# Side-chain requirements for a minibinder against fluoroacetyl-CoA thioesterase

An exposed β-strand edge poses a mixed chemical problem: its backbone needs hydrogen-bond partners in register, while the surrounding side chains must be matched in shape and charge. Bacterial fluoroacetyl-CoA thioesterase presented such a site to a 72-residue minibinder. All structures and outcomes described here were predicted computationally, and none was tested by experiment.

Target sequence: MSAEIKPGLKGEARIKVDENSTAITYESGSVRVFATPAMVRLMEKAALSSVDPLLEPGLTTVGTKVEVKHLSATPVGMEVVVTSRLVEADGKRLLFEVEARDEAELIGSGLHERFIVKKESFLKRTEGKLTSR

Starting binder sequence: SNISIEVELEEKDGYYILTITITREYEEDLDGEPIQMKFIYTPVAKMPKDGNNAEVLAALAAFEASILALAQ

Co-folded model of the target and the binder:
Amino acid sequence: MSAEIKPGLKGEARIKVDENSTAITYESGSVRVFATPAMVRLMEKAALSSVDPLLEPGLTTVGTKVEVKHLSATPVGMEVVVTSRLVEADGKRLLFEVEARDEAELIGSGLHERFIVKKESFLKRTEGKLTSR
Amino acid sequence: SNISIEVELEEKDGYYILTITITREYEEDLDGEPIQMKFIYTPVAKMPKDGNNAEVLAALAAFEASILALAQ
Repeated sequence: MSAEIKPGLKGEARIKVDENSTAITYESGSVRVFATPAMVRLMEKAALSSVDPLLEPGLTTVGTKVEVKHLSATPVGMEVVVTSRLVEADGKRLLFEVEARDEAELIGSGLHERFIVKKESFLKRTEGKLTSR
Repeated sequence: SNISIEVELEEKDGYYILTITITREYEEDLDGEPIQMKFIYTPVAKMPKDGNNAEVLAALAAFEASILALAQ
């Protein structure tokens, strides 16, 4: 049975924090903690993976809004799990609640919006940047 | 401006709480529709008043990554 894209749709994504997902330091000491942009990317992945497979062929979503707090640091080696829940579907706009937890606590939460677009049109516009440089 | 940064420092019993709100806004054409793009990242650091330099540096590193990601 195919599922409809409607409020209550859930997604999940996981990462084990490593050097590629940490903040970069410019000082002589280094601090290896999960970076806020990496948390946001994982939140986007959770939402994207929950909805895009249910779209008609040739469609995808693009992230249009992120409004999130990053509440706690997570060290290298610890797992982070993100969950998303679709809370509003209005035409091409999809609004998600997103949450991130490490092994100890909630580390971030907020809202994420995606917009349904034609995959070919979006890729063509993006490729146009390369040819116009 | 497409980017704004707001900083708040609160003092609580035993802690400082540093909140940085980084906002980027711009308009994008998606399939012929003008869509307002909006990205708000709010890293929060809770720093013990009697903490050592390593704890302070950890909090600042997390905020630095957020600032750089949104500052373009």

In the starting model, the binder's third strand paired with the target backbone from Thr64 to His70. An acidic binder hairpin lay against target Lys92, Phe115 and Arg125, and the binder helix covered target Thr36 and Pro37. Each design was made from, and compared with, the best so far, termed the incumbent.

## The acidic hairpin and the helix face

Asp31Asn + Glu33Ala sharply decreased predicted affinity. Binder Asp31 had hydrogen-bonded to the backbone of target Lys118, and binder Glu33 had formed a salt bridge with target Lys92. The variant could not be placed reliably, perhaps because two negative charges were removed beside a basic surface.

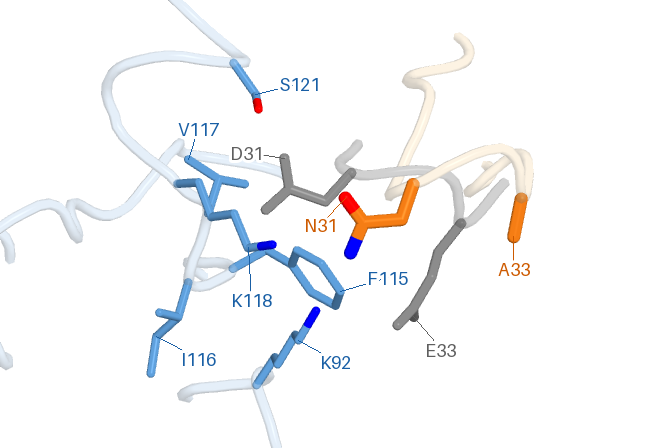
Asp31Asn + Glu33Ala overlaid on the earlier pose near target Lys92 and Lys118, with old side chains gray, new ones orange and target residues blue. Each close-up shows one of several predicted models, with close polar atoms joined by dashes; only those that persist from model to model count as bonds in the text.

Glu28Lys + Ala65Ser was strongly disfavored by the calculation. The first substitution reversed a charge paired with target Arg125, while the second added a hydroxyl where the helix met target Ala23 and Pro37. Either could explain why no dependable pose emerged.

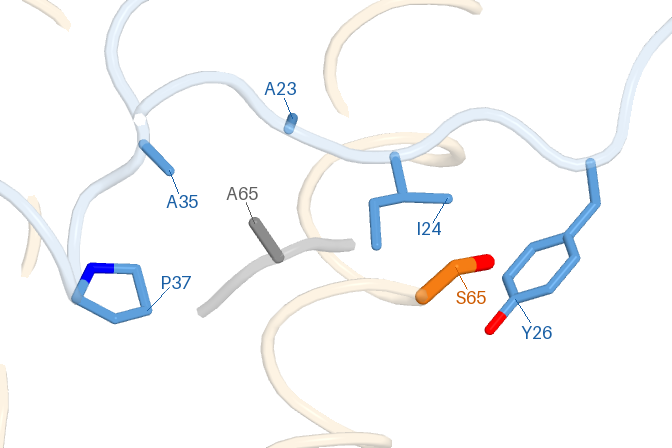
Ala65Ser overlaid on the earlier pose, near target Ala23 and Pro37.

Asp31Phe + Ser66Phe was far inferior by the score. Large rings replaced polar residues that had hydrogen-bonded to target Lys118 and Thr36, respectively. Lost bonds or crowding may have been responsible, but the new geometry was uncertain.

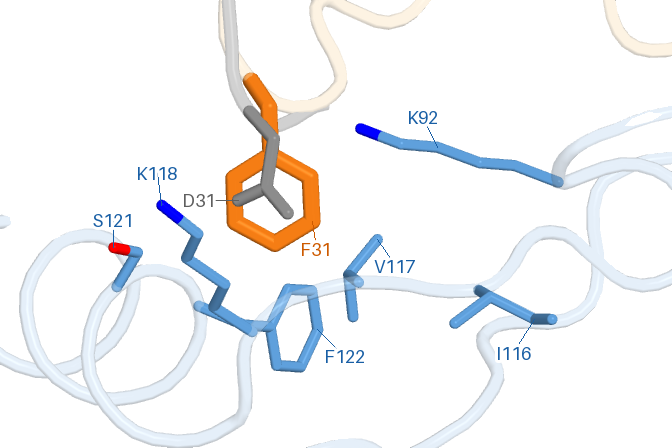
Asp31Phe overlaid on the earlier pose, near target Val117 and Lys118.

## The paired strand

Ile35Met + Met37Gln was expected to hurt binding greatly. Both original side chains had rested on target Thr64, with the isoleucine also reaching target Phe115. No credible complex resulted, and the greater flexibility and polarity may have suited this patch poorly.

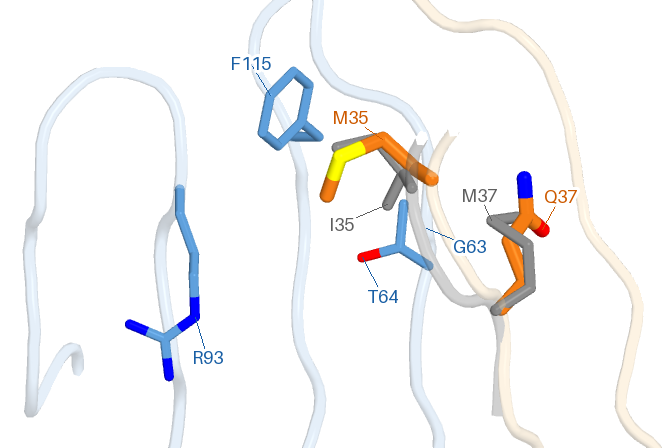
Ile35Met + Met37Gln beside target Thr64 and Phe115.

With Phe39Ile + Pro43Ala, predicted affinity decreased. The binder's Phe39 ring had spanned target Thr64, Lys65 and Val66, whereas the shorter isoleucine reached only Val66. Binder position 43 stayed marginal, and a new contact between binder Phe63 and target Thr36 apparently did not compensate.

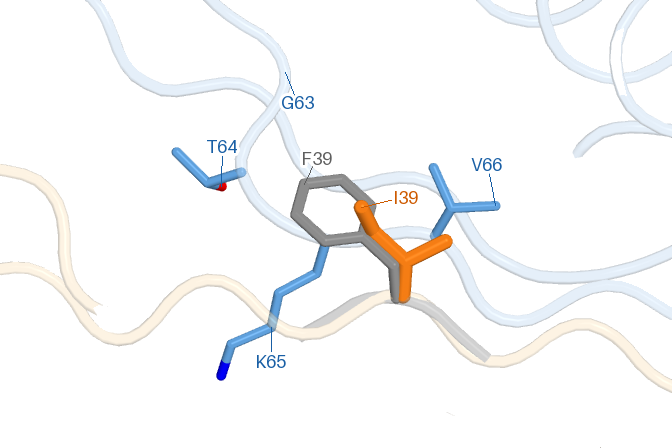
Phe39Ile against target Thr64, Lys65 and Val66.

Phe39Tyr + Leu68Lys left predicted affinity essentially unchanged, so the starting design remained the incumbent. The tyrosine kept its contact with target Val66 and hydrogen-bonded to the backbone of Gly63, possibly offsetting reduced packing. The lysine, replacing a peripheral leucine, bonded to the backbone of target Glu27.

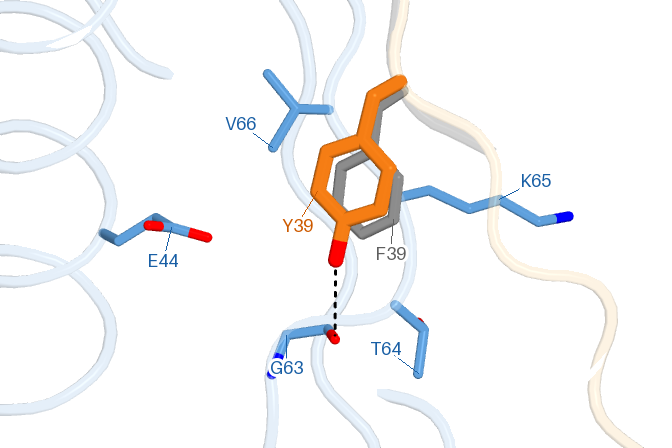
Phe39Tyr near target Gly63 and Val66.

## The helix and the target loop

Leu57Asp + Ala62Asn increased predicted affinity and became the incumbent. Binder Asp57 largely gave up the leucine's contact with target Val31. Binder Asn62, however, hydrogen-bonded to the backbone of target Phe34 and Thr36 and lay against Ala35, in a region the alanine had only grazed. An amide can both donate and accept hydrogen bonds, which plausibly suited this exposed backbone.

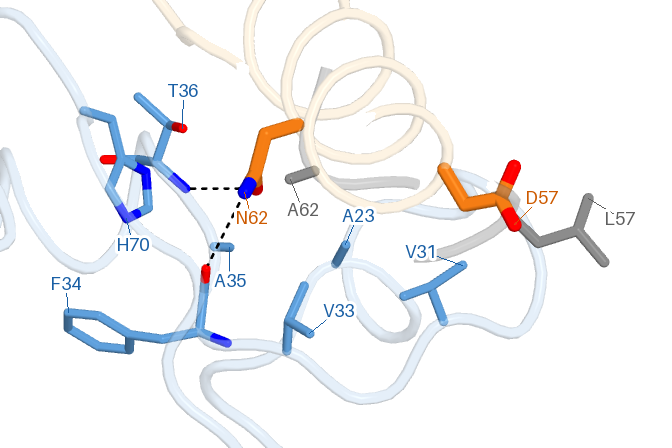
Leu57Asp + Ala62Asn near target Val31, Phe34 and Thr36.

Phe39Tyr + Asn62Ala was heavily disfavored by the calculation. The tyrosine again reached target Gly63, but the alanine lost the bonds to target Phe34 and Thr36. Since Phe39Tyr had been tolerated in another pairing, removal of the amide was the likelier cause.

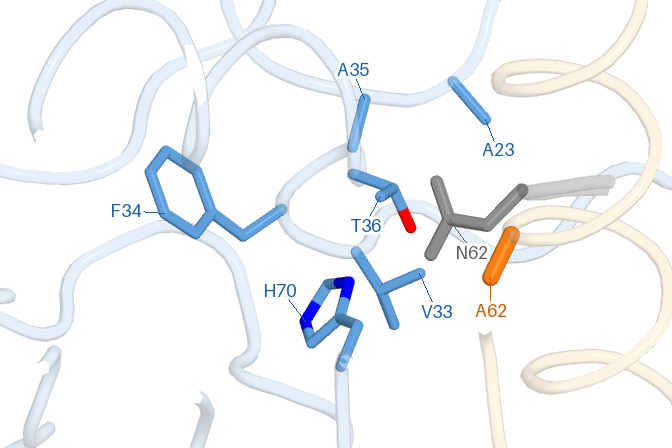
Asn62Ala beside target Phe34, Ala35 and Thr36.

For Glu33Ile + Asn62Ala, predicted affinity fell steeply. This design removed both the carboxylate paired with target Lys92 and the amide that engaged the target loop. It yielded no trustworthy pose, and the two effects could not be separated.

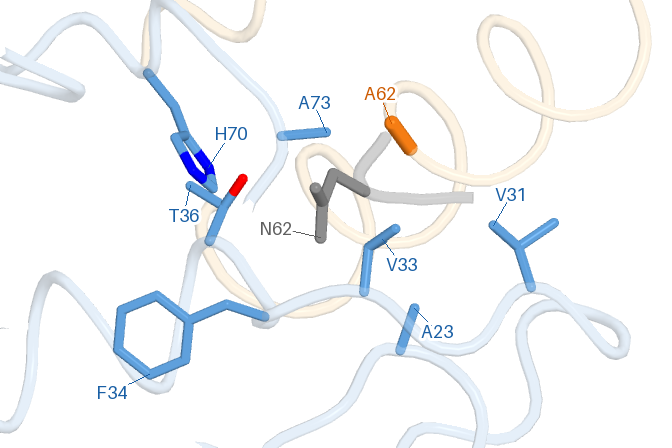
Asn62Ala overlaid on the earlier pose, near target Phe34 and Thr36.

## Packing surfaces of the strand and helix

Met37Tyr + Ser66Met was much inferior by the score. Local contacts explained little, since the tyrosine still lay on target Thr64 and the methionine only brushed target Thr36. The hairpin rearranged, however: binder Leu30 left target Phe115, and binder Asp31 exchanged its bond to target Lys118 for one to Ser121.

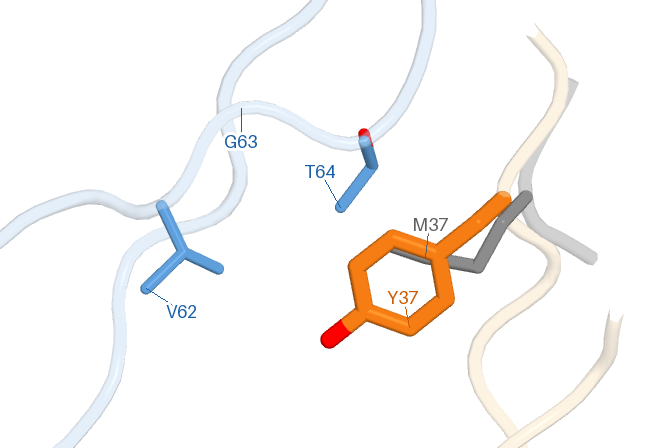
Met37Tyr beside target Gly63 and Thr64.

Tyr41Phe + Leu68Arg was about neutral in the calculation and was not kept. Phenylalanine preserved the tyrosine's packing against target Thr36, Pro37, Val40 and Val66, suggesting that the hydroxyl was dispensable. The arginine lost the leucine's contact with target Glu27 and found no lasting partner.

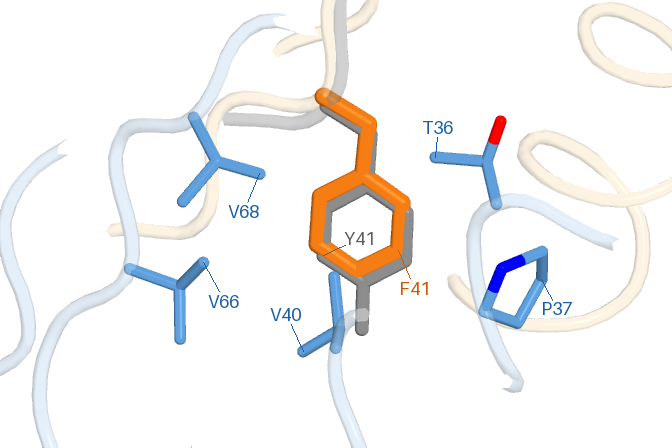
Tyr41Phe among target Thr36, Pro37, Val40 and Val66.

Ile35Phe + Leu68His greatly decreased predicted affinity. The phenylalanine still met target Thr64 and Phe115, while the histidine lost touch with target Glu27. Elsewhere, the salt bridge to target Lys92 and the bond from binder Asn62 to target Phe34 disappeared, so the larger ring may have been accommodated at the expense of other contacts.

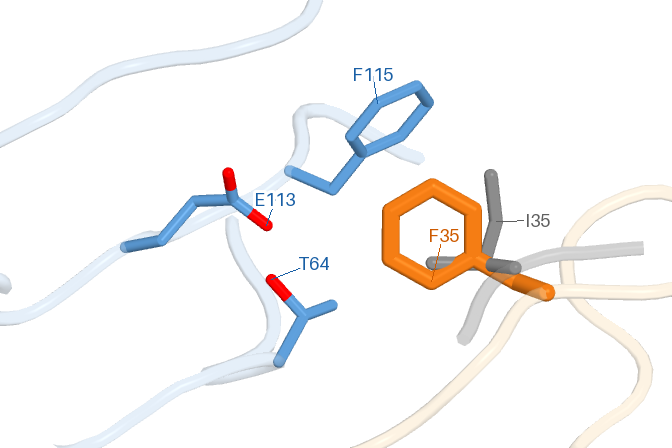
Ile35Phe near target Thr64 and Phe115.

Tyr41Lys + Glu55Pro was expected to hurt severely, and its placement was unresolved. A charged chain replaced the ring that had covered target Pro37, Val40 and Val66. Binder Glu55 had scarcely reached target Ala73, but proline could have disturbed the helix itself.

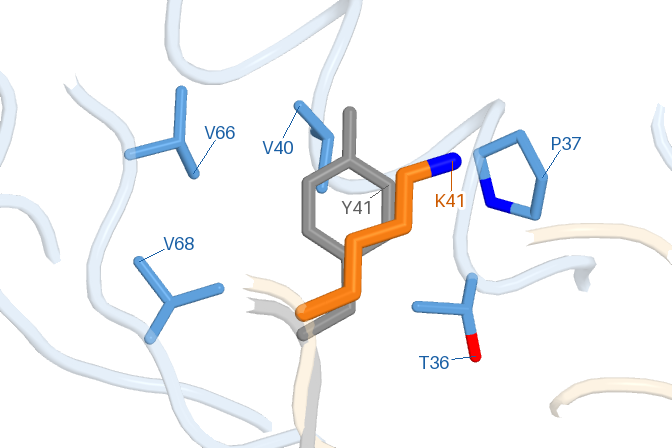
Tyr41Lys near target Pro37, Val40 and Val66.

Ala58Gly + Ala61Phe was also strongly disfavored by the calculation. The two alanines had sat against target Val33 and Val31, respectively. Glycine removes a methyl group and tends to loosen helices, while phenylalanine needs far more room, although without a reliable pose both explanations remained conjecture.

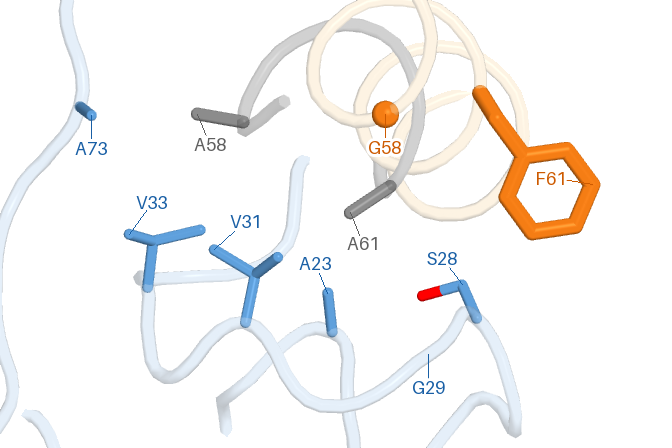
Ala58Gly + Ala61Phe overlaid on the earlier pose, near target Val31 and Val33.

## Along the strand and its margins

Asn2Lys + Pro43Ile was superior by the score and was carried forward as the incumbent. The contacts did not explain the gain: binder position 2 had no persistent partner, and Ile43, like the proline, only skimmed target Thr36 and His70. Isoleucine favors β-structure and restores a backbone NH, so a more regular strand was one possibility.

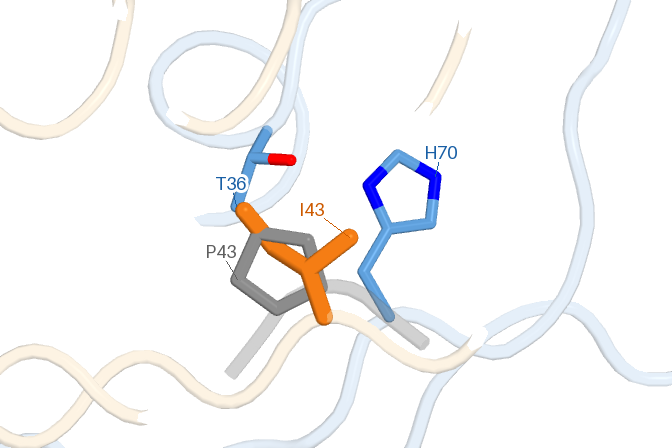
Pro43Ile near target Thr36 and His70.

Lys38Glu + Leu68Lys made no appreciable difference to predicted affinity, and the incumbent stood. Binder Glu38 kept the strand pairing and gained a salt bridge with target Lys65, but lay close to the like charge of target Glu67. Binder Lys68 again bonded to target Glu27, while hydrogen bonds to target Arg125 and Thr36 were lost elsewhere. Gains and losses may have cancelled.

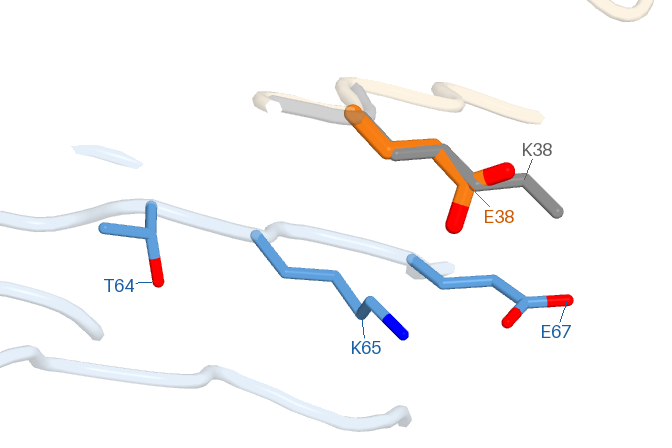
Lys38Glu beside target Lys65 and Glu67.

Glu33Ile + Ala65Gly brought a large decrease in predicted affinity. The isoleucine traded the salt bridge with target Lys92 for contact with Phe115, and the glycine retained little of the packing against target Pro37. The binder shifted, losing contacts with target Arg125, Val33 and Phe34, which suggested that one or both original residues had helped to position it.

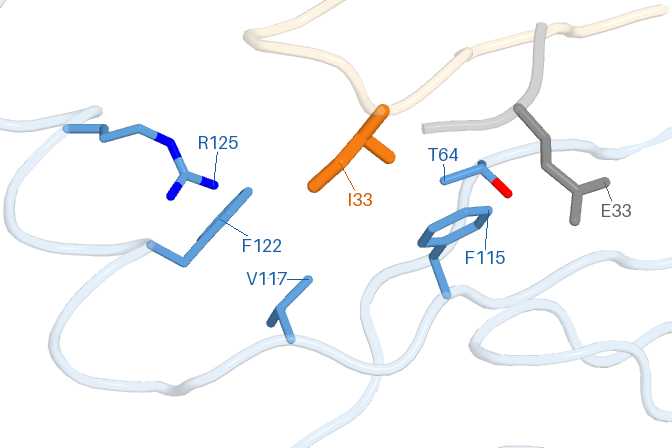
Glu33Ile near target Phe115, with the old binder overlaid on the new pose.

Pro34Asp + Phe39Arg was roughly equivalent by the score and was not adopted. Binder position 34 made no stable contact in either form. The arginine lost the ring's contact with target Thr64 but kept Val66 and formed a salt bridge with target Glu44, apparently an even exchange.

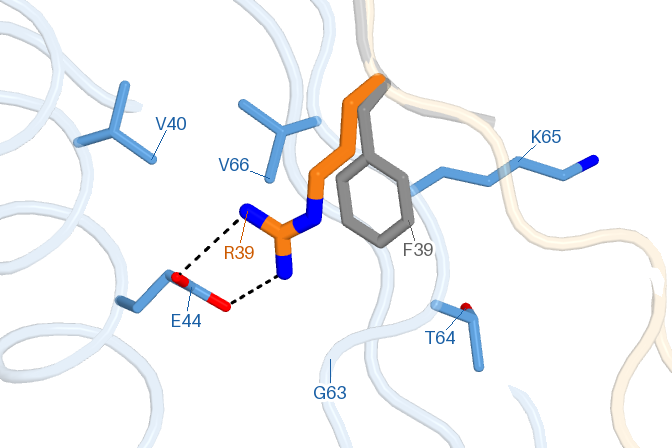
Phe39Arg near target Glu44 and Val66.

## The interface as a whole

The best design combined Asn2Lys + Pro43Ile + Leu57Asp + Ala62Asn. Its interface was modelled with confidence, and its predicted affinity was far above that of the start.

Final binder sequence: SKISIEVELEEKDGYYILTITITREYEEDLDGEPIQMKFIYTIVAKMPKDGNNAEVDAALANFEASILALAQ

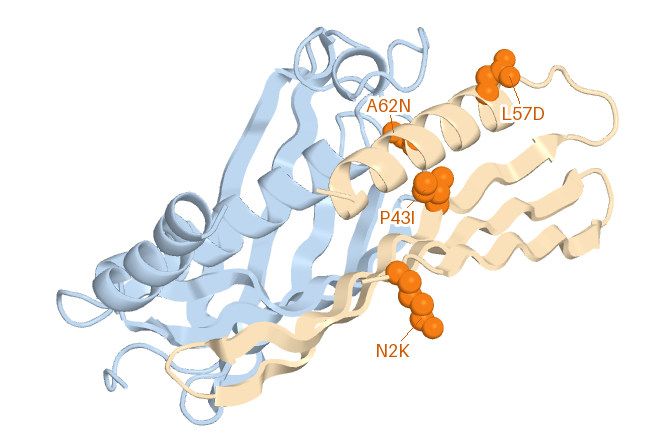
The final complex, with the target pale blue, the binder pale orange and side chains that differ from the start as orange spheres.

The predictions favored a binder whose residues 38, 40, 42 and 44 paired through their backbones with the target strand, supported by nonpolar Ile35 and Met37 and an aromatic ring at position 41. Binder position 39 accepted phenylalanine, or a tyrosine or arginine that added a polar contact. On the helix, the favored pattern was Asn62 facing the target loop backbone, with alanines at 58, 61 and 65. In the hairpin, it was acidic residues at 28, 31 and 33, facing target Arg125, Lys118 and Lys92. Binder Ile43 and Lys2 were favored as a pair, while changes at position 68 brought no evident benefit.

Because substitutions were made in pairs, these assignments remained inferences. Within that limit, the calculations argued against removing the hairpin's negative charges or the Asn62 amide, adding bulk at binder positions 35, 37, 61 or 66, placing a charge at 41, and introducing glycine into the contacting face of the helix.